# Reworking a Nanobody Interface on a Putative Phage Head-Tail Adaptor

## The target and the starting design

The target is a putative phage head-tail adaptor; the sequence shown may be only one domain of it.

Target sequence: MNIGKMRHRIALKKPIIGEDVGFGSVIEWKNVGSVWAEFLKQRITPSAIIGDGTAVLITQGIRIRPREIEKGWHVEENGRTYKVIDVDRSDPAVYVLTTEAVET

The binder is a nanobody of 120 residues, numbered sequentially along the chain.

Starting design: EVQLAESGGGLVEPGGSLRLSCAASGRDVIILELGWGRQAPGKQRELVATIGDADNTEYVDSVKGRFTISRDNAKNTVYLQMNSLKPEDTAVYYCNAQTLSFSGKYYNSWGQGTQVTVSS

Predicted starting complex, target first:
Amino acid sequence: MNIGKMRHRIALKKPIIGEDVGFGSVIEWKNVGSVWAEFLKQRITPSAIIGDGTAVLITQGIRIRPREIEKGWHVEENGRTYKVIDVDRSDPAVYVLTTEAVET
Amino acid sequence: EVQLAESGGGLVEPGGSLRLSCAASGRDVIILELGWGRQAPGKQRELVATIGDADNTEYVDSVKGRFTISRDNAKNTVYLQMNSLKPEDTAVYYCNAQTLSFSGKYYNSWGQGTQVTVSS
Repeated sequence: MNIGKMRHRIALKKPIIGEDVGFGSVIEWKNVGSVWAEFLKQRITPSAIIGDGTAVLITQGIRIRPREIEKGWHVEENGRTYKVIDVDRSDPAVYVLTTEAVET
Repeated sequence: EVQLAESGGGLVEPGGSLRLSCAASGRDVIILELGWGRQAPGKQRELVATIGDADNTEYVDSVKGRFTISRDNAKNTVYLQMNSLKPEDTAVYYCNAQTLSFSGKYYNSWGQGTQVTVSS
């Protein structure tokens, strides 16, 4: 992508699942590399209208160049961790991740 | 989902101008950014210009000073004014939207494209 919007450096972490460590718990987060990324503007969506007073969903959109990435991976930047909950691969030149912040 | 409808392509001589238009619409979505990409024969599609919701614009170097992206929020329409066209600008031009659904998913959408041909 030539527009130069990818200004964040992120680490990608792949979950490694144990055989029987508490119902298939993650035993290791494997660092599979670091990439440049664009963090998209966040918006509070009006899902509360459908849920009638429930909290609105807050997600973080992240663009990266095409590479291996799946739901359940973590994205880390500056001590902050995001869980990948969706990957839009419809554009062959850029993947768009939907993520949620992970509480520590 | 978002719908994108492009128009304004055609055949033009080198040095000429064209203005592309794209009408954007959708239910239960937020459009974070609008833009134009292009795909020349045998090449991958590339973004060439974008405009955000604060009217901030970005361009690839090859079109800076020649192309101008703008929008009309009252009509939900984005434009690409293309001046000083060169044969290298020959491509199918696509409208692009970076979208956030009300369900919280982020995705890109592309229109069907409009052909621009720059040739003598």

Every structure and every outcome described here was computed; none was measured in the laboratory.

In the starting model, all three binding loops (CDRs) touch the target. Much of the surface they meet is basic. In CDR1, I30 and L32 packed on target R43, while E33 formed a salt bridge with target K5, although target E38, also acidic, lay close by. In CDR2, T50 hydrogen-bonded to K5 and D53 formed salt bridges with target K41 and R43. CDR3 covered the most ground. Its Y106 packed on target L40, T59, Q60, G61 and T98, and its K105 paired with target D86. From the framework, W110 packed on and hydrogen-bonded to target D91.

Each variant below is compared with the baseline, the running best design. A variant's mutations are carried forward only if it replaces the baseline.

## Q98K and S103W

Both mutations fell in CDR3. The variant was predicted to be far weaker, and the baseline stayed. Q98 had packed on target L40 and hydrogen-bonded to target R63; S103 had made only slight contact with target L57. In the variant the nanobody sat differently, with K98 against target I17 and W103 against target I50. A likely factor is that lysine brought a positive charge to a position that had faced R63, though the mutations were not separated.

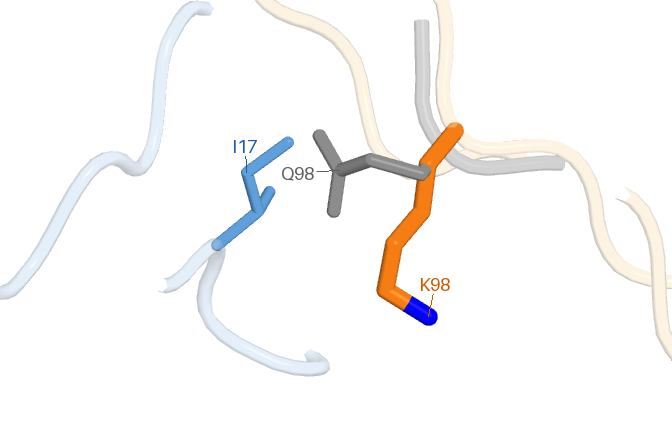
Close-up of Q98K near target I17, with the old side chain in gray, the new one in orange and the target in blue. Here and below, any dashes link polar atoms that lie close in one sampled model; the text counts only contacts that most of the models share.

## Q98W and F102L

This variant, also in CDR3, underperformed the baseline in silico, and neither mutation was kept. W98 packed on target M6, I64 and R65 and hydrogen-bonded to the backbone of A93, but in a shifted pose. F102 had packed on target P46 and made a backbone hydrogen bond to T45; L102 had no steady contact. The large tryptophan may have been too bulky for the original arrangement, so new contacts at one residue did not make up for the change.

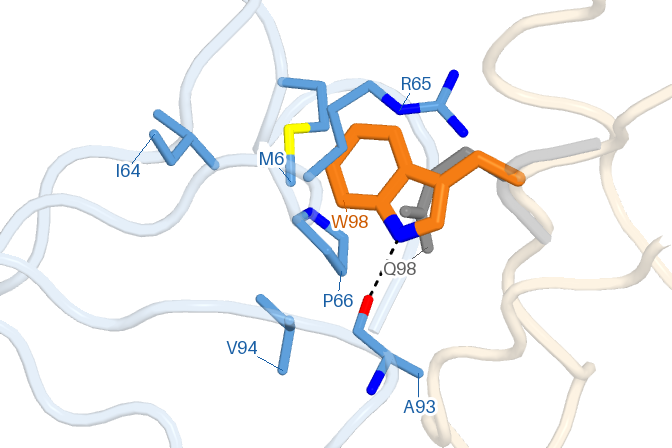
Close-up of Q98W with target residues M6, I64, R65, P66, A93 and V94.

## K105N and Y106S

The modelled interaction became much weaker with this pair, so the baseline was unchanged. K105 had formed a salt bridge with target D86. Y106 had spread its ring over L40, T59, Q60, G61 and T98, with a side-chain hydrogen bond to the backbone of T59. No reliable placement was predicted for the variant. Asparagine has no charge to offer D86 and serine has no ring, so both changes plausibly hurt, in proportions that cannot be told.

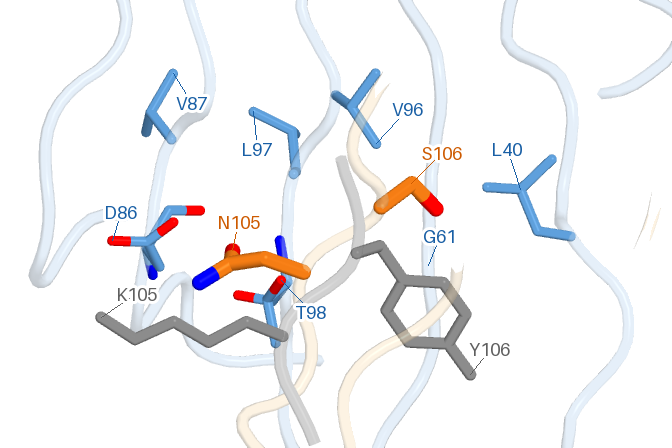
Close-up of K105N and Y106S, laid onto the earlier design's pose, with target residues L40, G61, D86, V87, V96, L97 and T98.

## I30T and E33D

These two CDR1 mutations were computed to be strongly unfavorable together, and the baseline stood. I30 had packed on target R43, and E33 had bridged to target K5. Threonine is smaller and less greasy than isoleucine; aspartate keeps the negative charge of glutamate on a shorter side chain. The reduced reach toward K5 may have mattered, but the model gave no dependable pose from which to check.

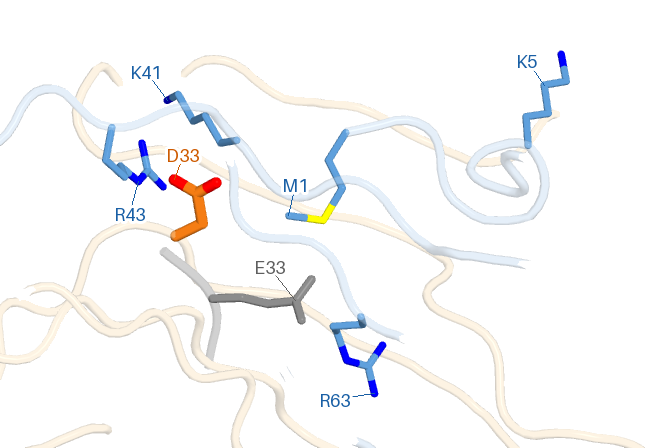
Close-up of E33D with target residues M1, K5, K41, R43 and R63.

## L100I and F102W

Predicted affinity was far lower for this CDR3 variant, which was set aside. L100 had packed on target R43 and T45, next to F102 with its packing on P46 and backbone bond to T45. Both replacements are hydrophobic, so loss of greasy character does not explain the result. The changed side-chain shapes may have fitted poorly, but the interface was not modelled with confidence and the cause remains open.

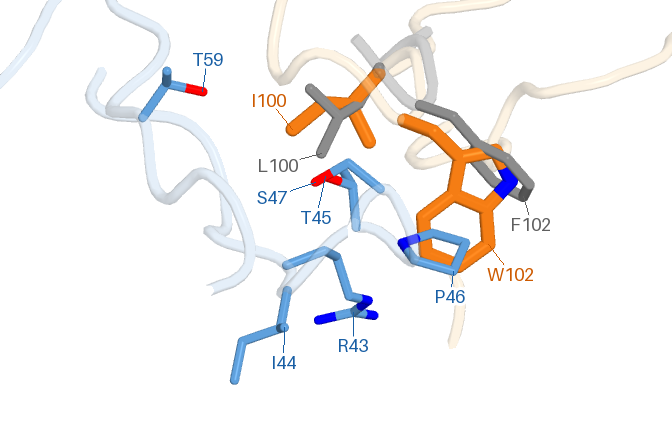
Close-up of L100I and F102W, laid onto the earlier design's pose, with target residues R43, I44, T45, P46, S47 and T59.

## E58W and Q98I

This variant outperformed the baseline in silico, and both mutations were carried forward. In CDR2, E58 had only grazed target I3, K5 and R7; W58 packed on K5. In CDR3, I98 gave up the hydrogen bond of Q98 to R63 but packed on both L40 and R63. Elsewhere, L47 gained packing on K5, and N108 a hydrogen bond to target D91. The likely benefit is more nonpolar and aromatic surface against L40 and the long basic side chains, though the share owed to each mutation is unknown.

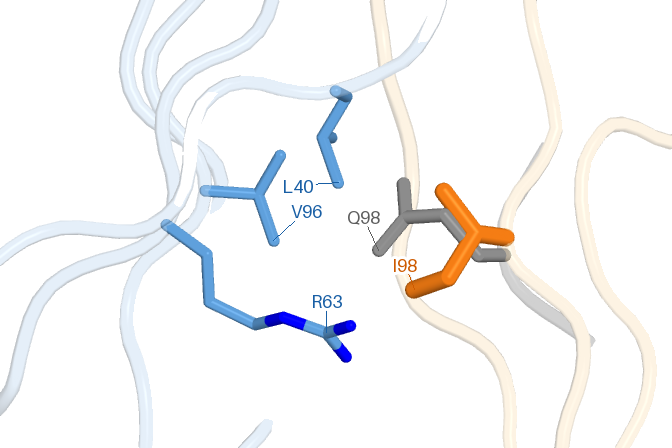
Close-up of Q98I with target residues L40, R63 and V96.

## D53K and Y107R

Against the new baseline, this pair was predicted to be very harmful and was dropped. D53, in CDR2, had formed salt bridges with target K41 and R43, while Y107, in CDR3, had made only marginal contact with target D88. K53 would set a positive charge against two others, probably replacing attraction with repulsion. R107 could in principle suit acidic D88, but no trustworthy pose showed whether it did.

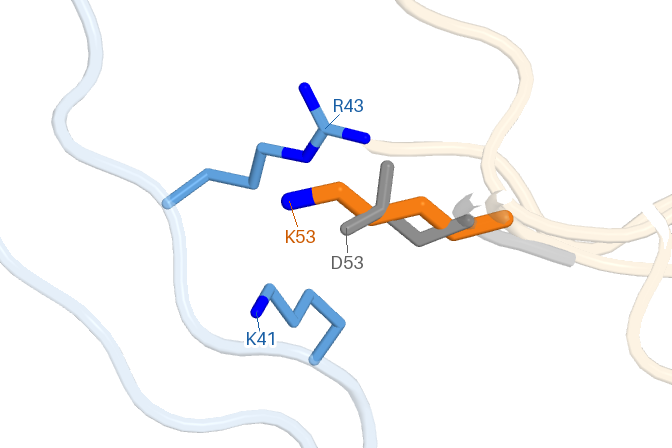
Close-up of D53K with target residues K41 and R43.

## I98T and G104T

The modelled interaction weakened greatly, leaving the baseline in place. I98 had packed on target L40 and R63, and G104 had made a backbone hydrogen bond to target T59. Threonine offers less nonpolar surface than isoleucine at 98, and at 104 it adds bulk where there had been no side chain. Either could have contributed; the model found no convincing arrangement.

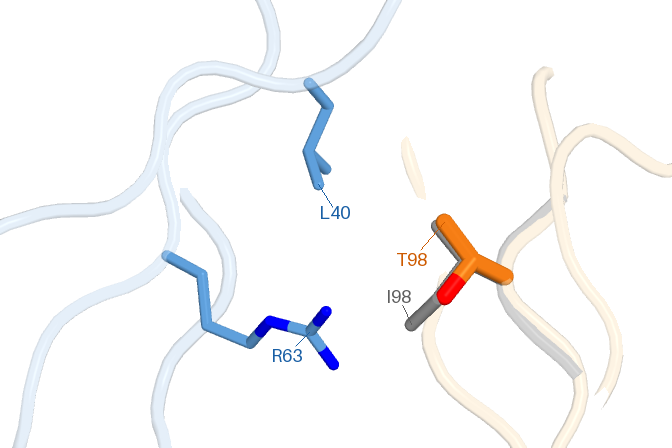
Close-up of I98T, laid onto the earlier design's pose, with target residues L40 and R63.

## G52A and N108D

Predicted affinity dropped sharply here, and the baseline did not change. G52, in CDR2, had no steady target contact. N108, in CDR3, had made backbone hydrogen bonds to target D88 and S90, hydrogen-bonded to D91 and packed on V96. Aspartate at 108 would bring a negative charge toward acidic D88 and D91, a probable source of repulsion, although the pose was unresolved and G52A was not tested alone.

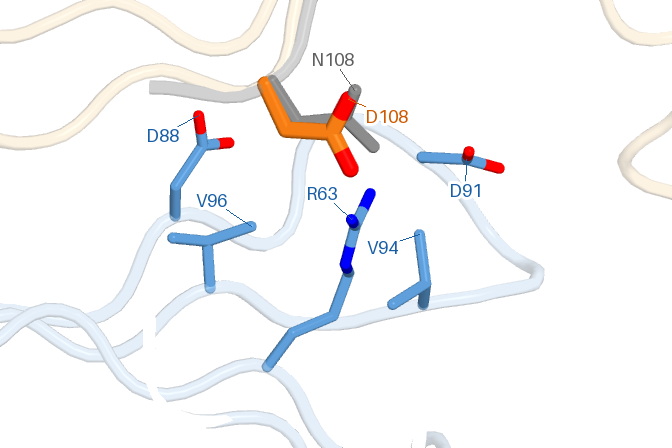
Close-up of N108D, laid onto the earlier design's pose, with target residues R63, D88, D91, V94 and V96.

## Y107L and N108F

This neighboring pair in CDR3 was also computed to be highly unfavorable, and was not adopted. Here the contacts could be read. L107 packed on target D88, and F108 kept the backbone hydrogen bonds to D88 and S90 while packing on D91 and V96. The hydrogen bond from N108 to D91 was gone, however, as were the salt bridge from R45 to D91 and the packing of L47 on K5. Trading polar for greasy side chains beside acidic residues probably cost more than it gained, though these losses alone may not account for so large a drop.

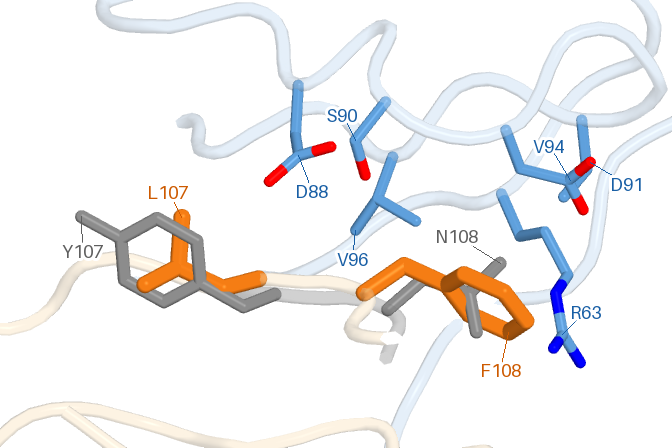
Close-up of Y107L and N108F with target residues R63, D88, S90, D91, V94 and V96.

## W58M and Y106S

The variant underperformed by a wide margin in silico, so W58 and Y106 stayed. W58 had packed on target K5, and Y106 on L40, T59, Q60, G61 and T98. Methionine is still nonpolar but lacks the aromatic ring, and serine again removes the broad tyrosine. The loss of Y106 is the likelier main cause given its many contacts, but no firm pose emerged to confirm it.

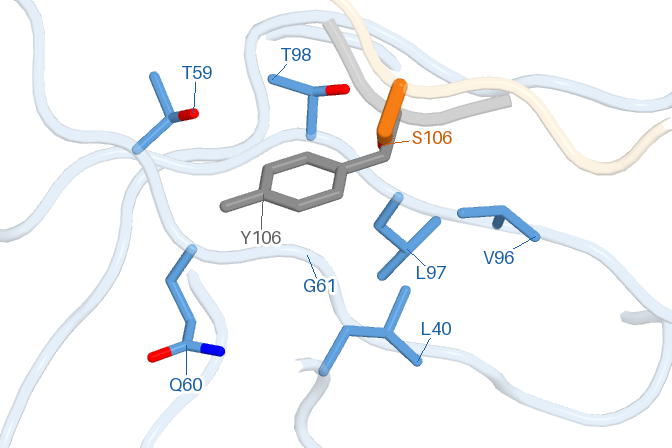
Close-up of Y106S, laid onto the earlier design's pose, with target residues L40, T59, Q60, G61, V96, L97 and T98.

## E33W and L100K

Together these were predicted to be severely harmful, and the baseline held. E33, in CDR1, now bridged to both target K5 and R63; L100, in CDR3, packed on R43 and T45. Tryptophan cannot form those salt bridges, and K100 would bring positive charge toward R43. Both changes run against the target's basic character, which may explain the result even without a reliable pose.

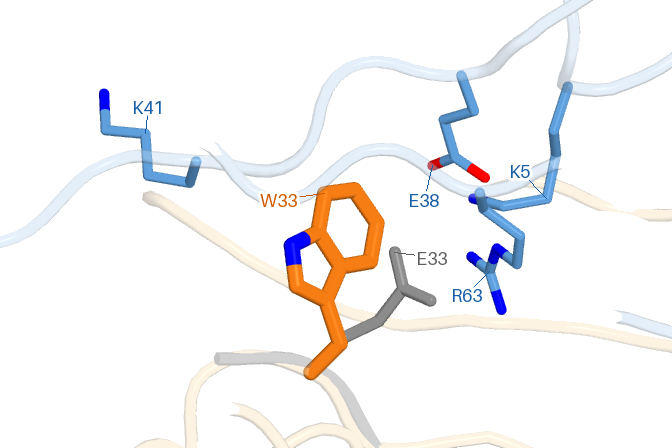
Close-up of E33W, laid onto the earlier design's pose, with target residues K5, E38, K41 and R63.

## E33K and Y106F

A much weaker interaction was modelled, and neither mutation was retained. K33 reverses the charge that had paired with target K5 and R63, so repulsion is the simplest inference; any relief from nearby E38 evidently did not compensate. F106 keeps the aromatic ring but lacks the hydroxyl through which Y106 had hydrogen-bonded to the backbone of T59. The effect of that smaller change cannot be isolated, as the variant's placement was uncertain.

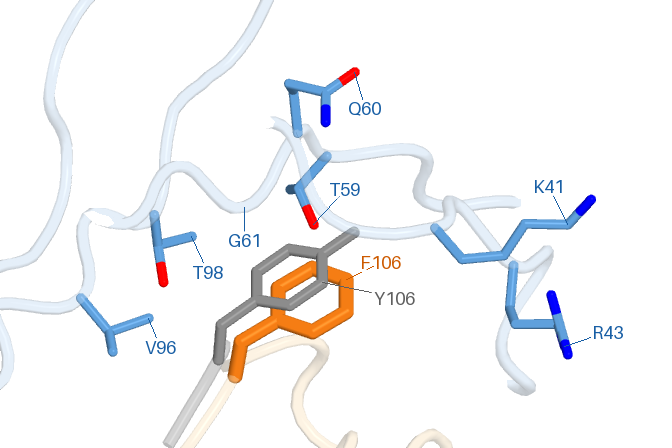
Close-up of Y106F, laid onto the earlier design's pose, with target residues K41, R43, T59, Q60, G61, V96 and T98.

## I30K and F102R

Predicted affinity was lower, and the baseline remained. I30 had packed on target R43; K30 instead placed like charge close to it. F102 had packed on P46, whereas R102 made only glancing contact with T45 and P46. Other contacts disappeared too: L100 with T45, Y106 with L40, and the hydrogen bond from N108 to D91. Extra positive charge near R43 is a plausible reason.

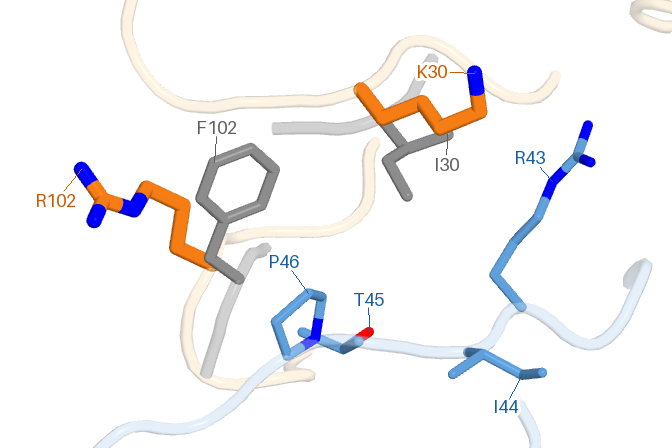
Close-up of I30K and F102R with target residues R43, I44, T45 and P46.

## I30T and I98D

This pair was computed to be very unfavorable, and the baseline was kept. I30 had packed on R43, and I98 on L40 and R63. Aspartate might have been expected to attract R63, but it is poorly suited to nonpolar L40, and T30 offers less surface to R43. With no settled pose, the balance between these effects is unknown.

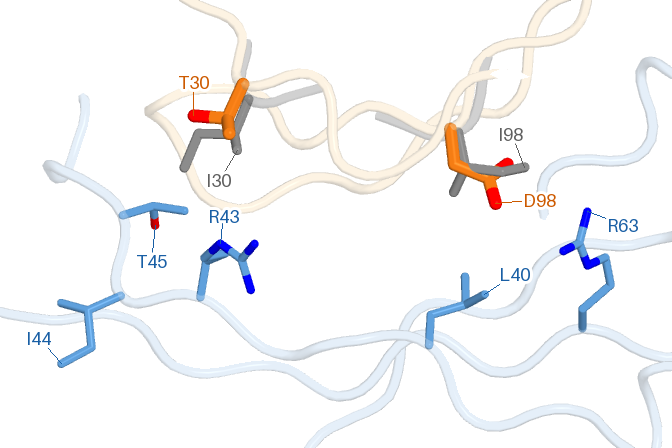
Close-up of I30T and I98D, laid onto the earlier design's pose, with target residues L40, R43, I44, T45 and R63.

## I30Q and G104N

The modelled interaction became stronger, and both mutations entered the baseline. Q30 and N104 each hydrogen-bonded to target R43, replacing the packing of I30 and the backbone bond of G104 to T59. L32 gained packing on K41, S101 a backbone hydrogen bond to R43, and Y106 a hydrogen bond to the backbone of K41. In exchange, D53 lost its salt bridge with R43, L100 its packing on T45 and F102 its packing on P46. Neutral polar side chains seem to suit R43 here, though the two contributions cannot be separated.

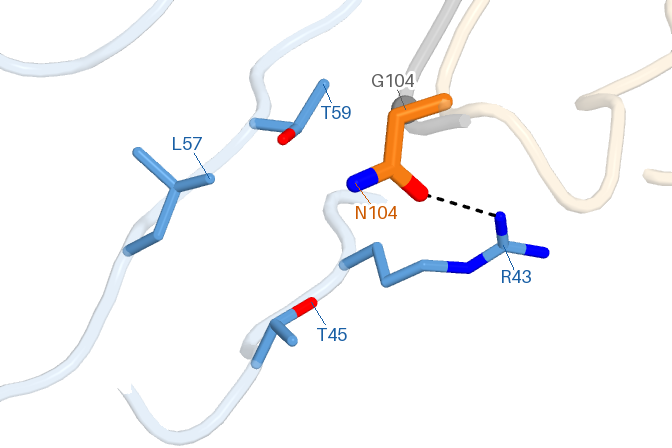
Close-up of G104N with target residues R43, T45, L57 and T59.

## The final design

The last variant is the overall best, predicted to be far better than the starting design. It carries I30Q, E58W, Q98I and G104N.

Final design: EVQLAESGGGLVEPGGSLRLSCAASGRDVQILELGWGRQAPGKQRELVATIGDADNTWYVDSVKGRFTISRDNAKNTVYLQMNSLKPEDTAVYYCNAITLSFSNKYYNSWGQGTQVTVSS

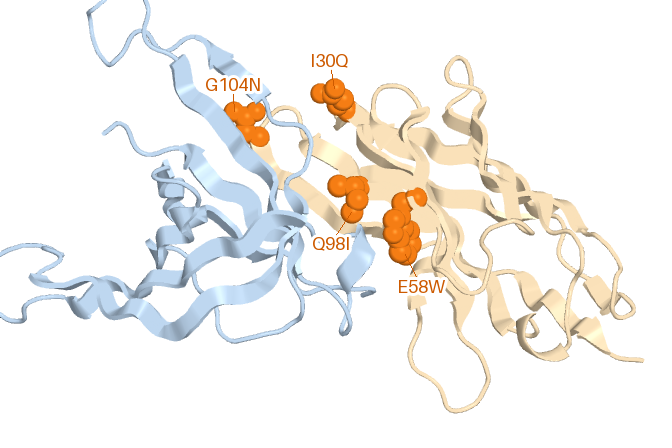
The whole final complex, with the target in pale blue, the binder in pale orange and the side chains that differ from the start as orange spheres.

## What this target wants from a binder

The predictions favor a binder that answers the target's basic patch of K5, K41, R43 and R63 with negative or neutral polar groups. E33 and D53 supply the negative charge, and every replacement tried at either position came in a much weaker variant, even E33D, which kept the charge. Near R43, the glutamine at 30 and asparagine at 104 appeared in an improved design, while lysine at 30 and threonine at either position did not. Being polar is therefore not enough.

Position 98 appears to suit a medium-sized nonpolar side chain: isoleucine was favored, whereas lysine, tryptophan, threonine and aspartate all came in weaker variants. Position 58 seems to suit an aromatic residue against K5. Y106 looks central, since both serine and phenylalanine accompanied large losses. On the acidic side, K105 pairs with D86, and N108 sits near D88 and D91, where neither aspartate nor phenylalanine fared well.

What to avoid, on these predictions, is positive charge facing the basic patch, negative charge added beside D88 and D91, and loss of the Y106 ring. Because mutations were always made in pairs, each of these lessons remains an inference rather than an isolated effect.